The minibinder covered a largely helical surface of a four helix bundle protein from the Terrabacteria group, along with an adjoining loop. This surface mixed leucine and valine side chains with many charged and polar ones. Every structure and effect described here came from predicting and rating an interface computationally, with nothing measured.

Target sequence: MEERLASGHGMARGRSYQDLVAWQRGMDLAEAVYTVTKSWPREERYSLTDQLRRAVVAVPSNIAEGHGRTGPREFLHHCSIACGSLSEAETQLLLAHHLGYVDQPTQDQLMHQTSETARLLHGLMKRLRSSIS

Starting binder sequence: SRRRRRNRRRQRRHKRILRRHLRKRGLSDEKIELVLDAFDAVADTGSFDLDSDLDLEFALGASFRKLRKAGVDLTAADWEIRARASDDLLDEID

Modelled complex:
């Protein structure tokens, strides 16, 4: 079982999770959030900042984990979890803006990146569903 | 081989569509050629079935990672354009 799973991913020369555009954009979003949140109030270090950083990290993490599992159904499941993490991050960005931590131009950019990551992720999920039939 | 010949035909079609979407979204001609050259290099490995949408998605992403590893000077906006155009291609050929 483990060796077959590793062998399925042993085609990594052409099919690494790092080759997925949804993963690449998810990583870009996570980096942007880390950069923006550096300036947030220290009181949020273990609260909103921590929660938002965890949510955006979970996006590419779940895509990578799903790629590492057997078959497209398990991959699709982890992509669904990544979608949930994007919604969580979106909510936390909206809250941060309401609290005054993020100015409007920065908020617009982060919300755009979140939306684009979701669009790419939904495209991947569509293609995975097609391969299941 | 027959697979290699079929892939070259698909490769030309995919490049044509990808070029159109990259240009439409505002990527400069110089940067478009860099993206297409990276796609050619990835496609020429023979590791991907370009008739498969999922394989094509991996191939497109691999070409972008190749550009990033090579240190190609693309702005954040340029990286977004190539990701959007990649998805446009996949949607168009579906």
């Amino acid at each position: 079982m483990e060796e077959r799973l590793a062998s399925g991913h042993g085609m990594a020369r052409g099919r690494s999770y790092q080759d997925l555009v949804a993963w690449q954009r998810g990583m870009d979003l996570a980096e942007a959030v880390y950069t923006v949140t550096k300036s947030w109030p220290r009181e949020e270090r273990y609260s909103l900042t921590d929660q938002l950083r965890r949510a955006v990290v979970a996006v590419p993490s779940n895509i990578a984990e799903g790629h590492g599992r057997t078959g497209p159904r398990e991959f699709l499941h982890h992509c669904s979890i990544a979608c949930g993490s994007l919604s969580e991050a979106e909510t936390q960005l909206l809250l941060a803006h309401h609290l005054g931590y993020v100015d409007q131009p920065t908020q617009d950019q982060l919300m755009h990146q979140t939306s684009e990551t979701a669009r790419l992720l939904h495209g991947l999920m569509k293609r995975l569903r097609s391969s299941i039939s | 081989s027959r697979r290699r010949r079929r892939n070259r035909r698909r490769q030309r079609r995919h490049k044509r569509i990808l070029r159109r979407h990259l240009r439409k979204r505002g990527l400069s001609d110089e940067k478009i050629e860099l993206v297409l050259d990276a796609f050619d290099a990835v496609a020429d490995t023979g590791s991907f079935d370009l008739d498969s949408d999922l394989d094509l998605e991996f191939a497109l992403g691999a070409s972008f990672r190749k550009l990033r590893k090579a240190g190609v000077d693309l702005t954040a906006a340029d990286w977004e354009i190539r990701a959007r155009a990649s998805d446009d291609l996949l949607d168009e050929i579906d």

Initially, binder helix 3 lay against target residues R15 to D28 and reached H67, R127 and L128. Binder helix 4 met target R25 and the stretch from H112 to R127. Each variant was made from, and compared with, the incumbent, meaning the best design up to that point.

With G61N, E80R and D87T, predicted affinity fell sharply. No reliable complex was obtained. In helix 4, binder E80 had paired with target R25, and D87 with target R119 and R127, so removing both acids probably spoiled the charge match. Binder G61, whose backbone in helix 3 hydrogen-bonded to target Q24, may also have lacked room for a side chain.

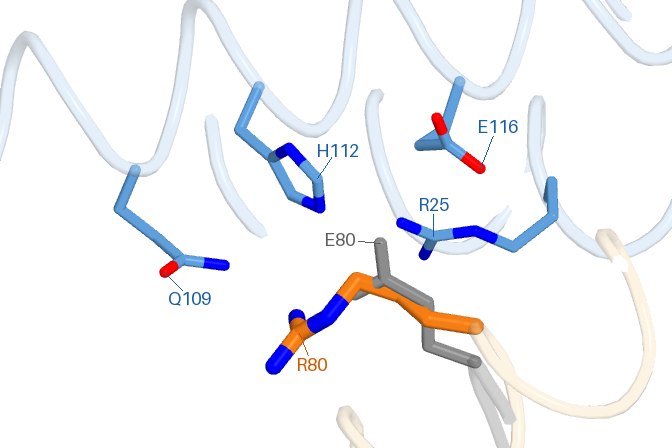
E80R on the incumbent's pose near target R25, H112 and E116, with the old side chain gray, the new one orange and target residues blue. These views use one predicted model apiece and draw its polar contacts as dashes; the text follows the consensus of the predictions, so the two can differ.

E57D with R65E, both in helix 3, was computed to be strongly unfavorable. The binder's placement became uncertain. Shortening E57 may have strained its salt bridge to target R127, while reversing the charge of R65 would have set an acid against its former partner, target D19.

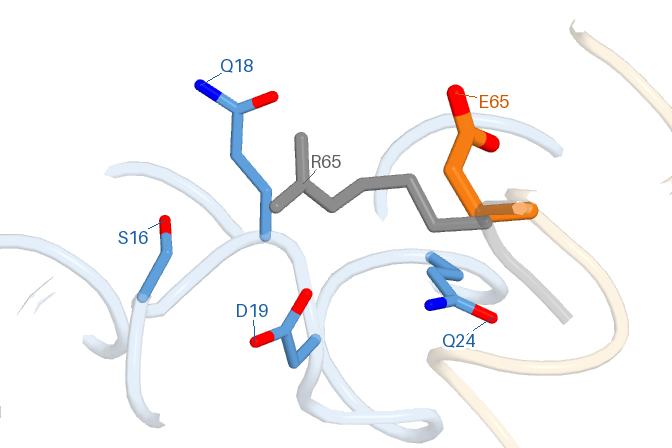
R65E on the incumbent's pose near target Q18 and D19.

A variant carrying A62V and R68Y in helix 3 came out behind in the prediction. It had no well-defined binding mode. Tyrosine could not retain the salt bridge to target D28, and valine may have crowded target D19, against which the alanine had rested.

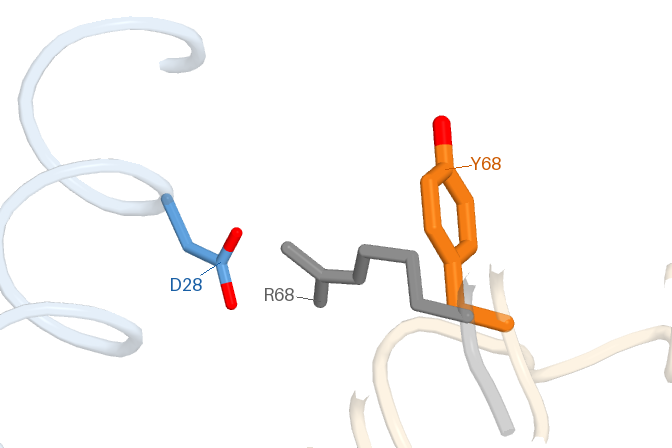
R68Y on the incumbent's pose beside target D28.

Combining F58M, A62V and L90K greatly reduced predicted binding. The pose was unresolved, but binder F58 had nestled among target R15, S16, L20 and H67, where flexible methionine may have replaced a ring poorly. In helix 4, L90K put a positive charge where leucine had touched target R127.

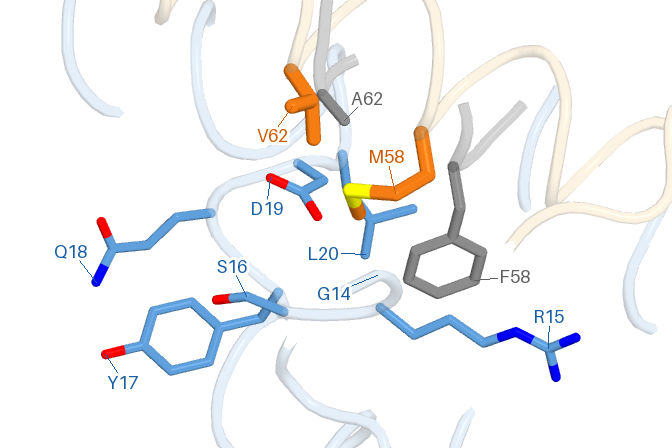
F58M and A62V on the incumbent's pose near target R15, D19 and L20.

With F48Y and A76E, predicted affinity rose, and both substitutions were carried forward. In a binder loop, Y48 kept the ring's contact with target R15 but not G14. Position 76 in helix 4, previously without a lasting contact, formed a salt bridge to target R25 as binder E80 lost its own. Glutamate may have reached that arginine more easily from there, although neither substitution was tested alone.

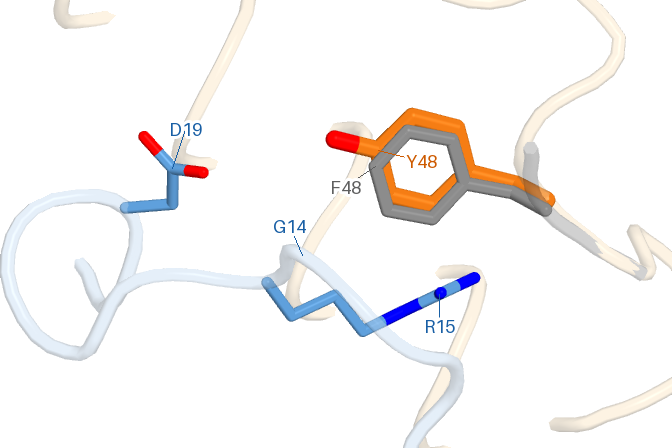
F48Y beside target G14, R15 and D19.

D49S, F58M and R68Y together came out far behind in the prediction. The complex could not be modelled reliably. Binder loop residue D49 had made no persistent target contact, so the likelier causes were losing the ring against target R15, L20 and H67 and the salt bridge to target D28.

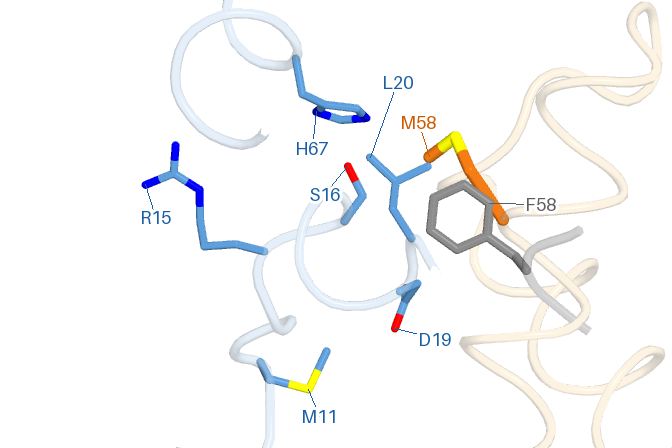
F58M among target R15, L20 and H67.

Predicted binding for S47H, G61S and L90V was much reduced. No dependable pose emerged. Binder S47, in the loop, and G61 had hydrogen-bonded through their backbones to target R15 and Q24, respectively, and larger side chains may have hindered such close approaches. Valine also offered less reach toward target R127.

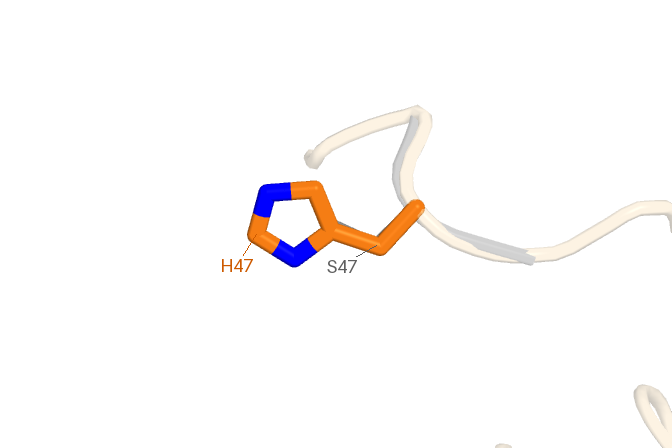
S47H on the incumbent's pose, with no target residue near enough to draw.

The helix 3 pair L54K and D55Y was computed to be highly unfavorable. The binder had no clear placement. Lysine brought charge to a hydrophobic contact with target L128, and tyrosine removed the acid paired with target R15; either could have accounted for the loss.

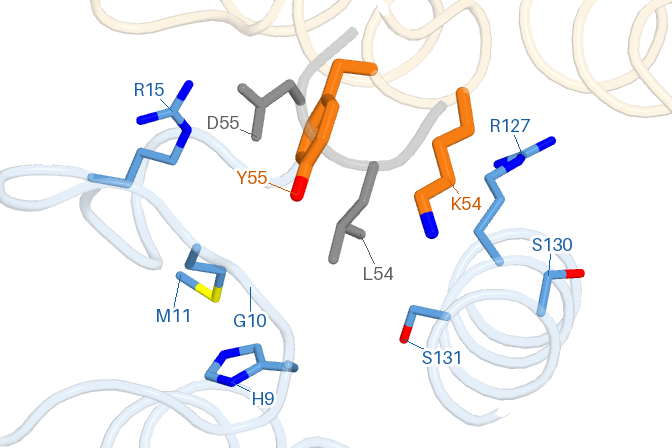
L54K and D55Y on the incumbent's pose near target H9, R15 and R127.

F58Y with E80H came out far ahead in the prediction and became the incumbent. Binder Y58 stayed against target R15, L20 and H67 and added a hydrogen bond to H67. Binder H80 gave up contact with target H112 but hydrogen-bonded to target E116, which had previously faced another acid. Relief of that repulsion, the new hydrogen bonds, or both may have outweighed the lost salt bridges from binder R84 and D91 to target E116 and K126.

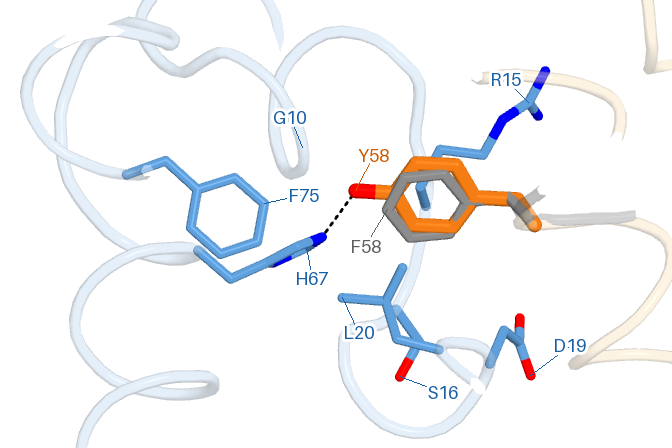
F58Y among target R15, L20, H67 and F75.

After R65N, R84Y and L90V were introduced, predicted affinity fell steeply. Binder N65 hydrogen-bonded to target Q18, D19 and Q24, but the salt bridge to D19 was gone. Binder Y84 and V90 still touched target R119 and R127, respectively, while binder E76 lost contact with target Q113. Neutral hydrogen bonds may have been a poor exchange for the charge pair.

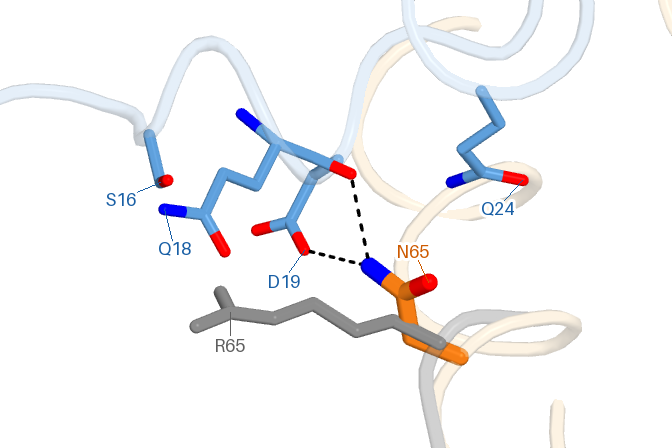
R65N near target Q18, D19 and Q24.

The combination of D53E, Y58V and R84Y greatly reduced predicted binding. In helix 3, binder E53 still lay against target R127, and Y84 in helix 4 touched target E116 and R119. Binder V58, however, only grazed target G14, D19 and L20 and no longer reached R15 or H67, suggesting that valine left the ring's site underfilled.

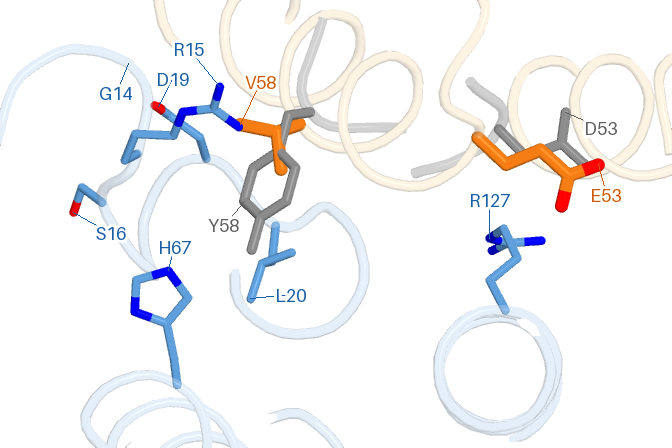
Y58V and D53E with target R15, L20, H67 and R127.

L54F, Y58F and R68M, all in helix 3, were jointly computed to be very unfavorable. The resulting geometry was uncertain. These changes removed the hydroxyl bonded to target H67 and the charge paired with target D28, and added bulk beside target H9 and L128. Their separate costs could not be distinguished.

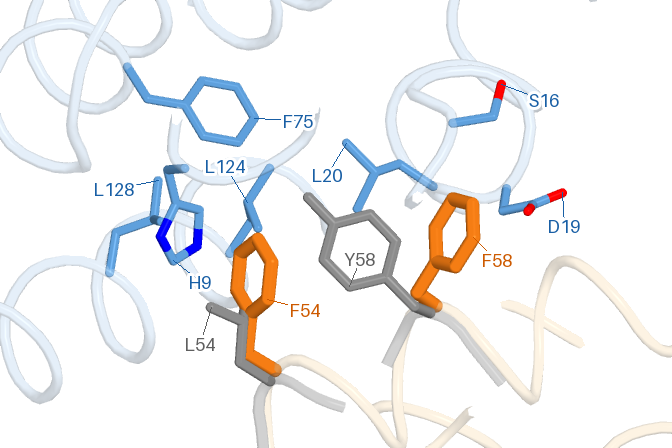
Y58F and L54F on the incumbent's pose near target H9, L20 and L128.

H80S, R84S and D87Q in helix 4 improved predicted binding, and all were retained. Binder S80 hydrogen-bonded to target H112 and E116. S84 replaced a like-charge encounter with target R119 by a backbone hydrogen bond to it. Binder Q87 lay against target R119 and L120 and hydrogen-bonded to R127. Neutral polar groups plausibly suited this stretch because its opposite charges lay close together.

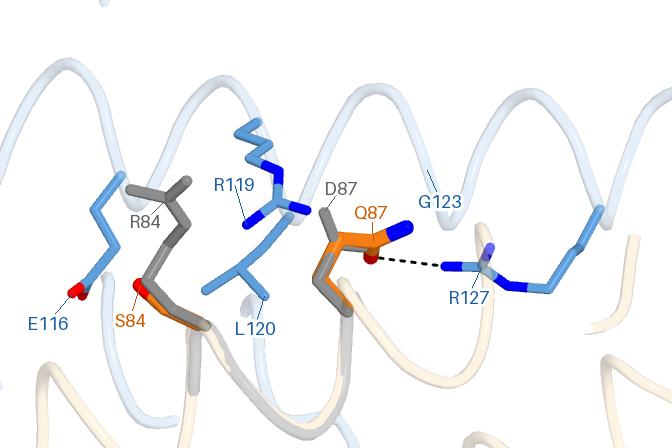
D87Q and R84S near target E116, R119, L120 and R127.

Predicted affinity fell markedly with Y48I and E57T. No trustworthy pose was found. Isoleucine removed the binder loop's ring from target R15, while threonine lacked the charge and length that had let binder E57 pair with target R127 and touch L124.

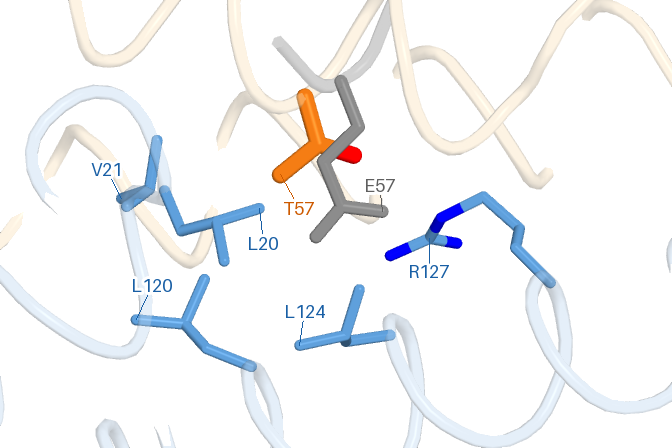
E57T on the incumbent's pose near target L124 and R127.

Y58F with Q87E left predicted binding essentially unchanged, and the incumbent stood. Binder F58 lost the hydrogen bond to target H67 but contacted target A12, R15, D19, L20 and H67. Binder E87 turned the hydrogen bond with target R127 into a salt bridge. The ring at 58 therefore seemed more important than its hydroxyl, unless the substitutions offset each other.

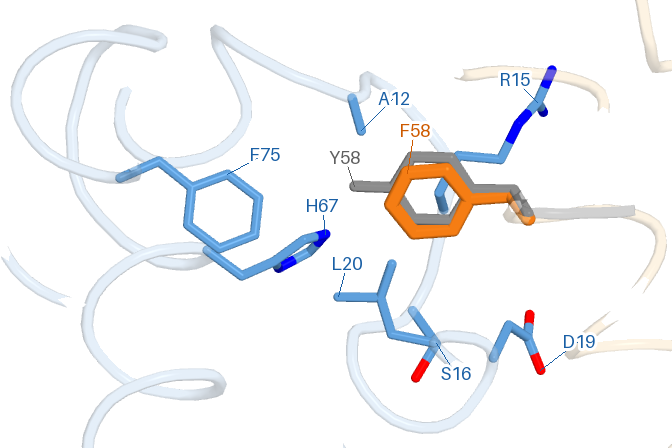
Y58F among target A12, R15, L20 and H67.

The variant with R68N and D88Y came out far behind in the prediction. Binder R68 had formed a salt bridge with target D28, and D88, in helix 4, with target R119. Neither replacement kept a steady hold on the target, and binder E76 also lost its hydrogen bond to target Q113. The missing charge pairs were the likeliest cause.

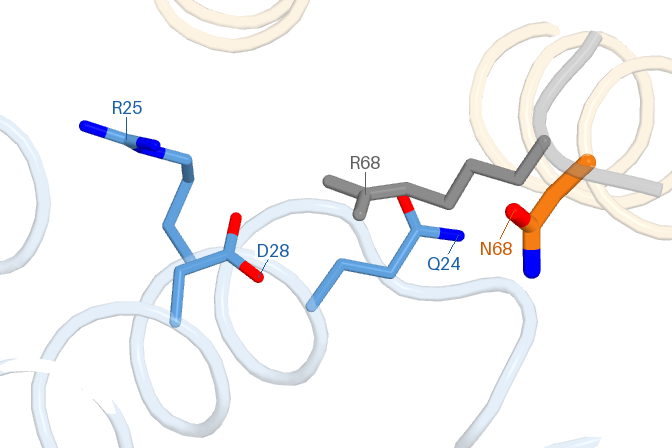
R68N near target Q24, R25 and D28.

With E76D and S84M, predicted affinity stayed about level, and neither was adopted. Binder D76 preserved the salt bridge to target R25 but no longer reached Q113. Binder M84 traded the backbone hydrogen bond to target R119 for packing against target E116 and L120, and binder S80 lost its bond to target H112. The gains and losses may have balanced.

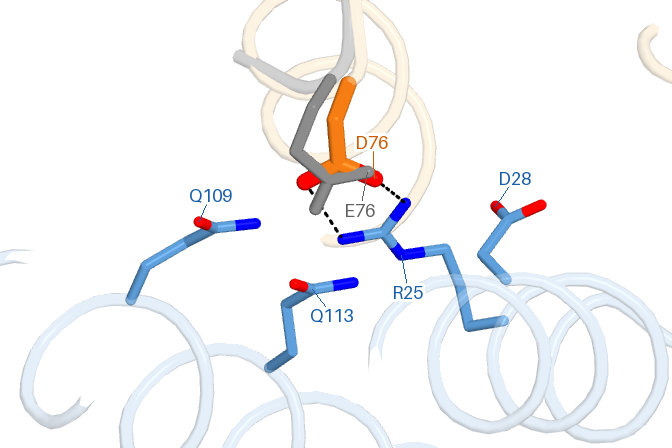
E76D near target R25, D28 and Q113.

Y58K, A62K and R65K together were computed to be strongly unfavorable. The binder could not be placed with confidence. Although lysine could in principle pair with target D19, it probably replaced neither the ring at binder position 58 nor the compact alanine at 62, and may not have reproduced the bonds from binder R65 to target Q18 and D19.

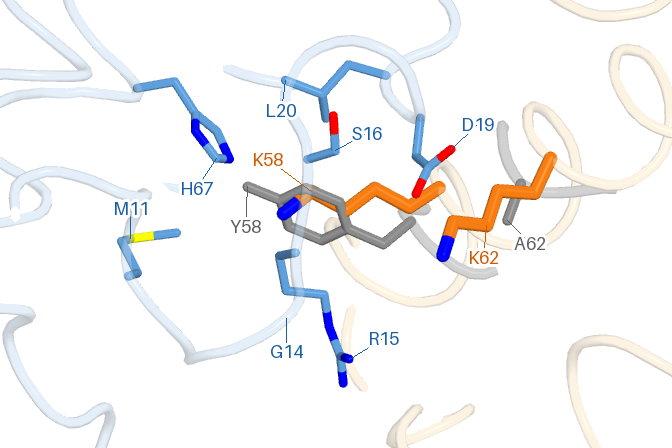
Y58K and A62K on the incumbent's pose near target R15, D19 and H67.

The best design overall carried F48Y, F58Y, A76E, E80S, R84S and D87Q. It came out far ahead of the starting binder in the prediction, with a confidently modelled interface.

Final binder sequence: SRRRRRNRRRQRRHKRILRRHLRKRGLSDEKIELVLDAFDAVADTGSYDLDSDLDLEYALGASFRKLRKAGVDLTEADWSIRASASQDLLDEID

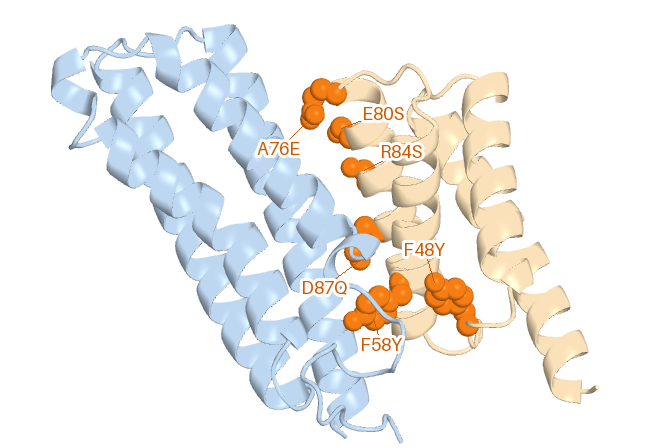
The final complex, with the target pale blue, the binder pale orange and side chains differing from the start as orange spheres.

The predictions favored an aromatic anchor flanked by matched charges, although substitutions were always tested in groups, so each positional preference remained an inference. Binder position 58 called for tyrosine or phenylalanine against target R15, L20 and H67. Around it, the best design had an aromatic ring at 48 against target R15, leucines at 54 and 90 against target L128 and R127, and small residues at 61 and 62, where helix 3 approached the target closely.

The favored charges were acids at binder positions 55, 57, 76 and 88, facing target R15, R127, R25 and R119, respectively, and arginines at 65 and 68, facing target D19 and D28. Where helix 4 crossed the mixed charges of target E116 and R119, the predictions preferred neutral residues, with serine at 80 and serine or methionine at 84. Either glutamine or glutamate at 87 could reach target R127. The changes to avoid, as computed, were removing the rings at 48 or 58, enlarging 61 or 62, replacing the leucines at 54 or 90, and neutralizing or reversing the charges that paired helix 3 with the target.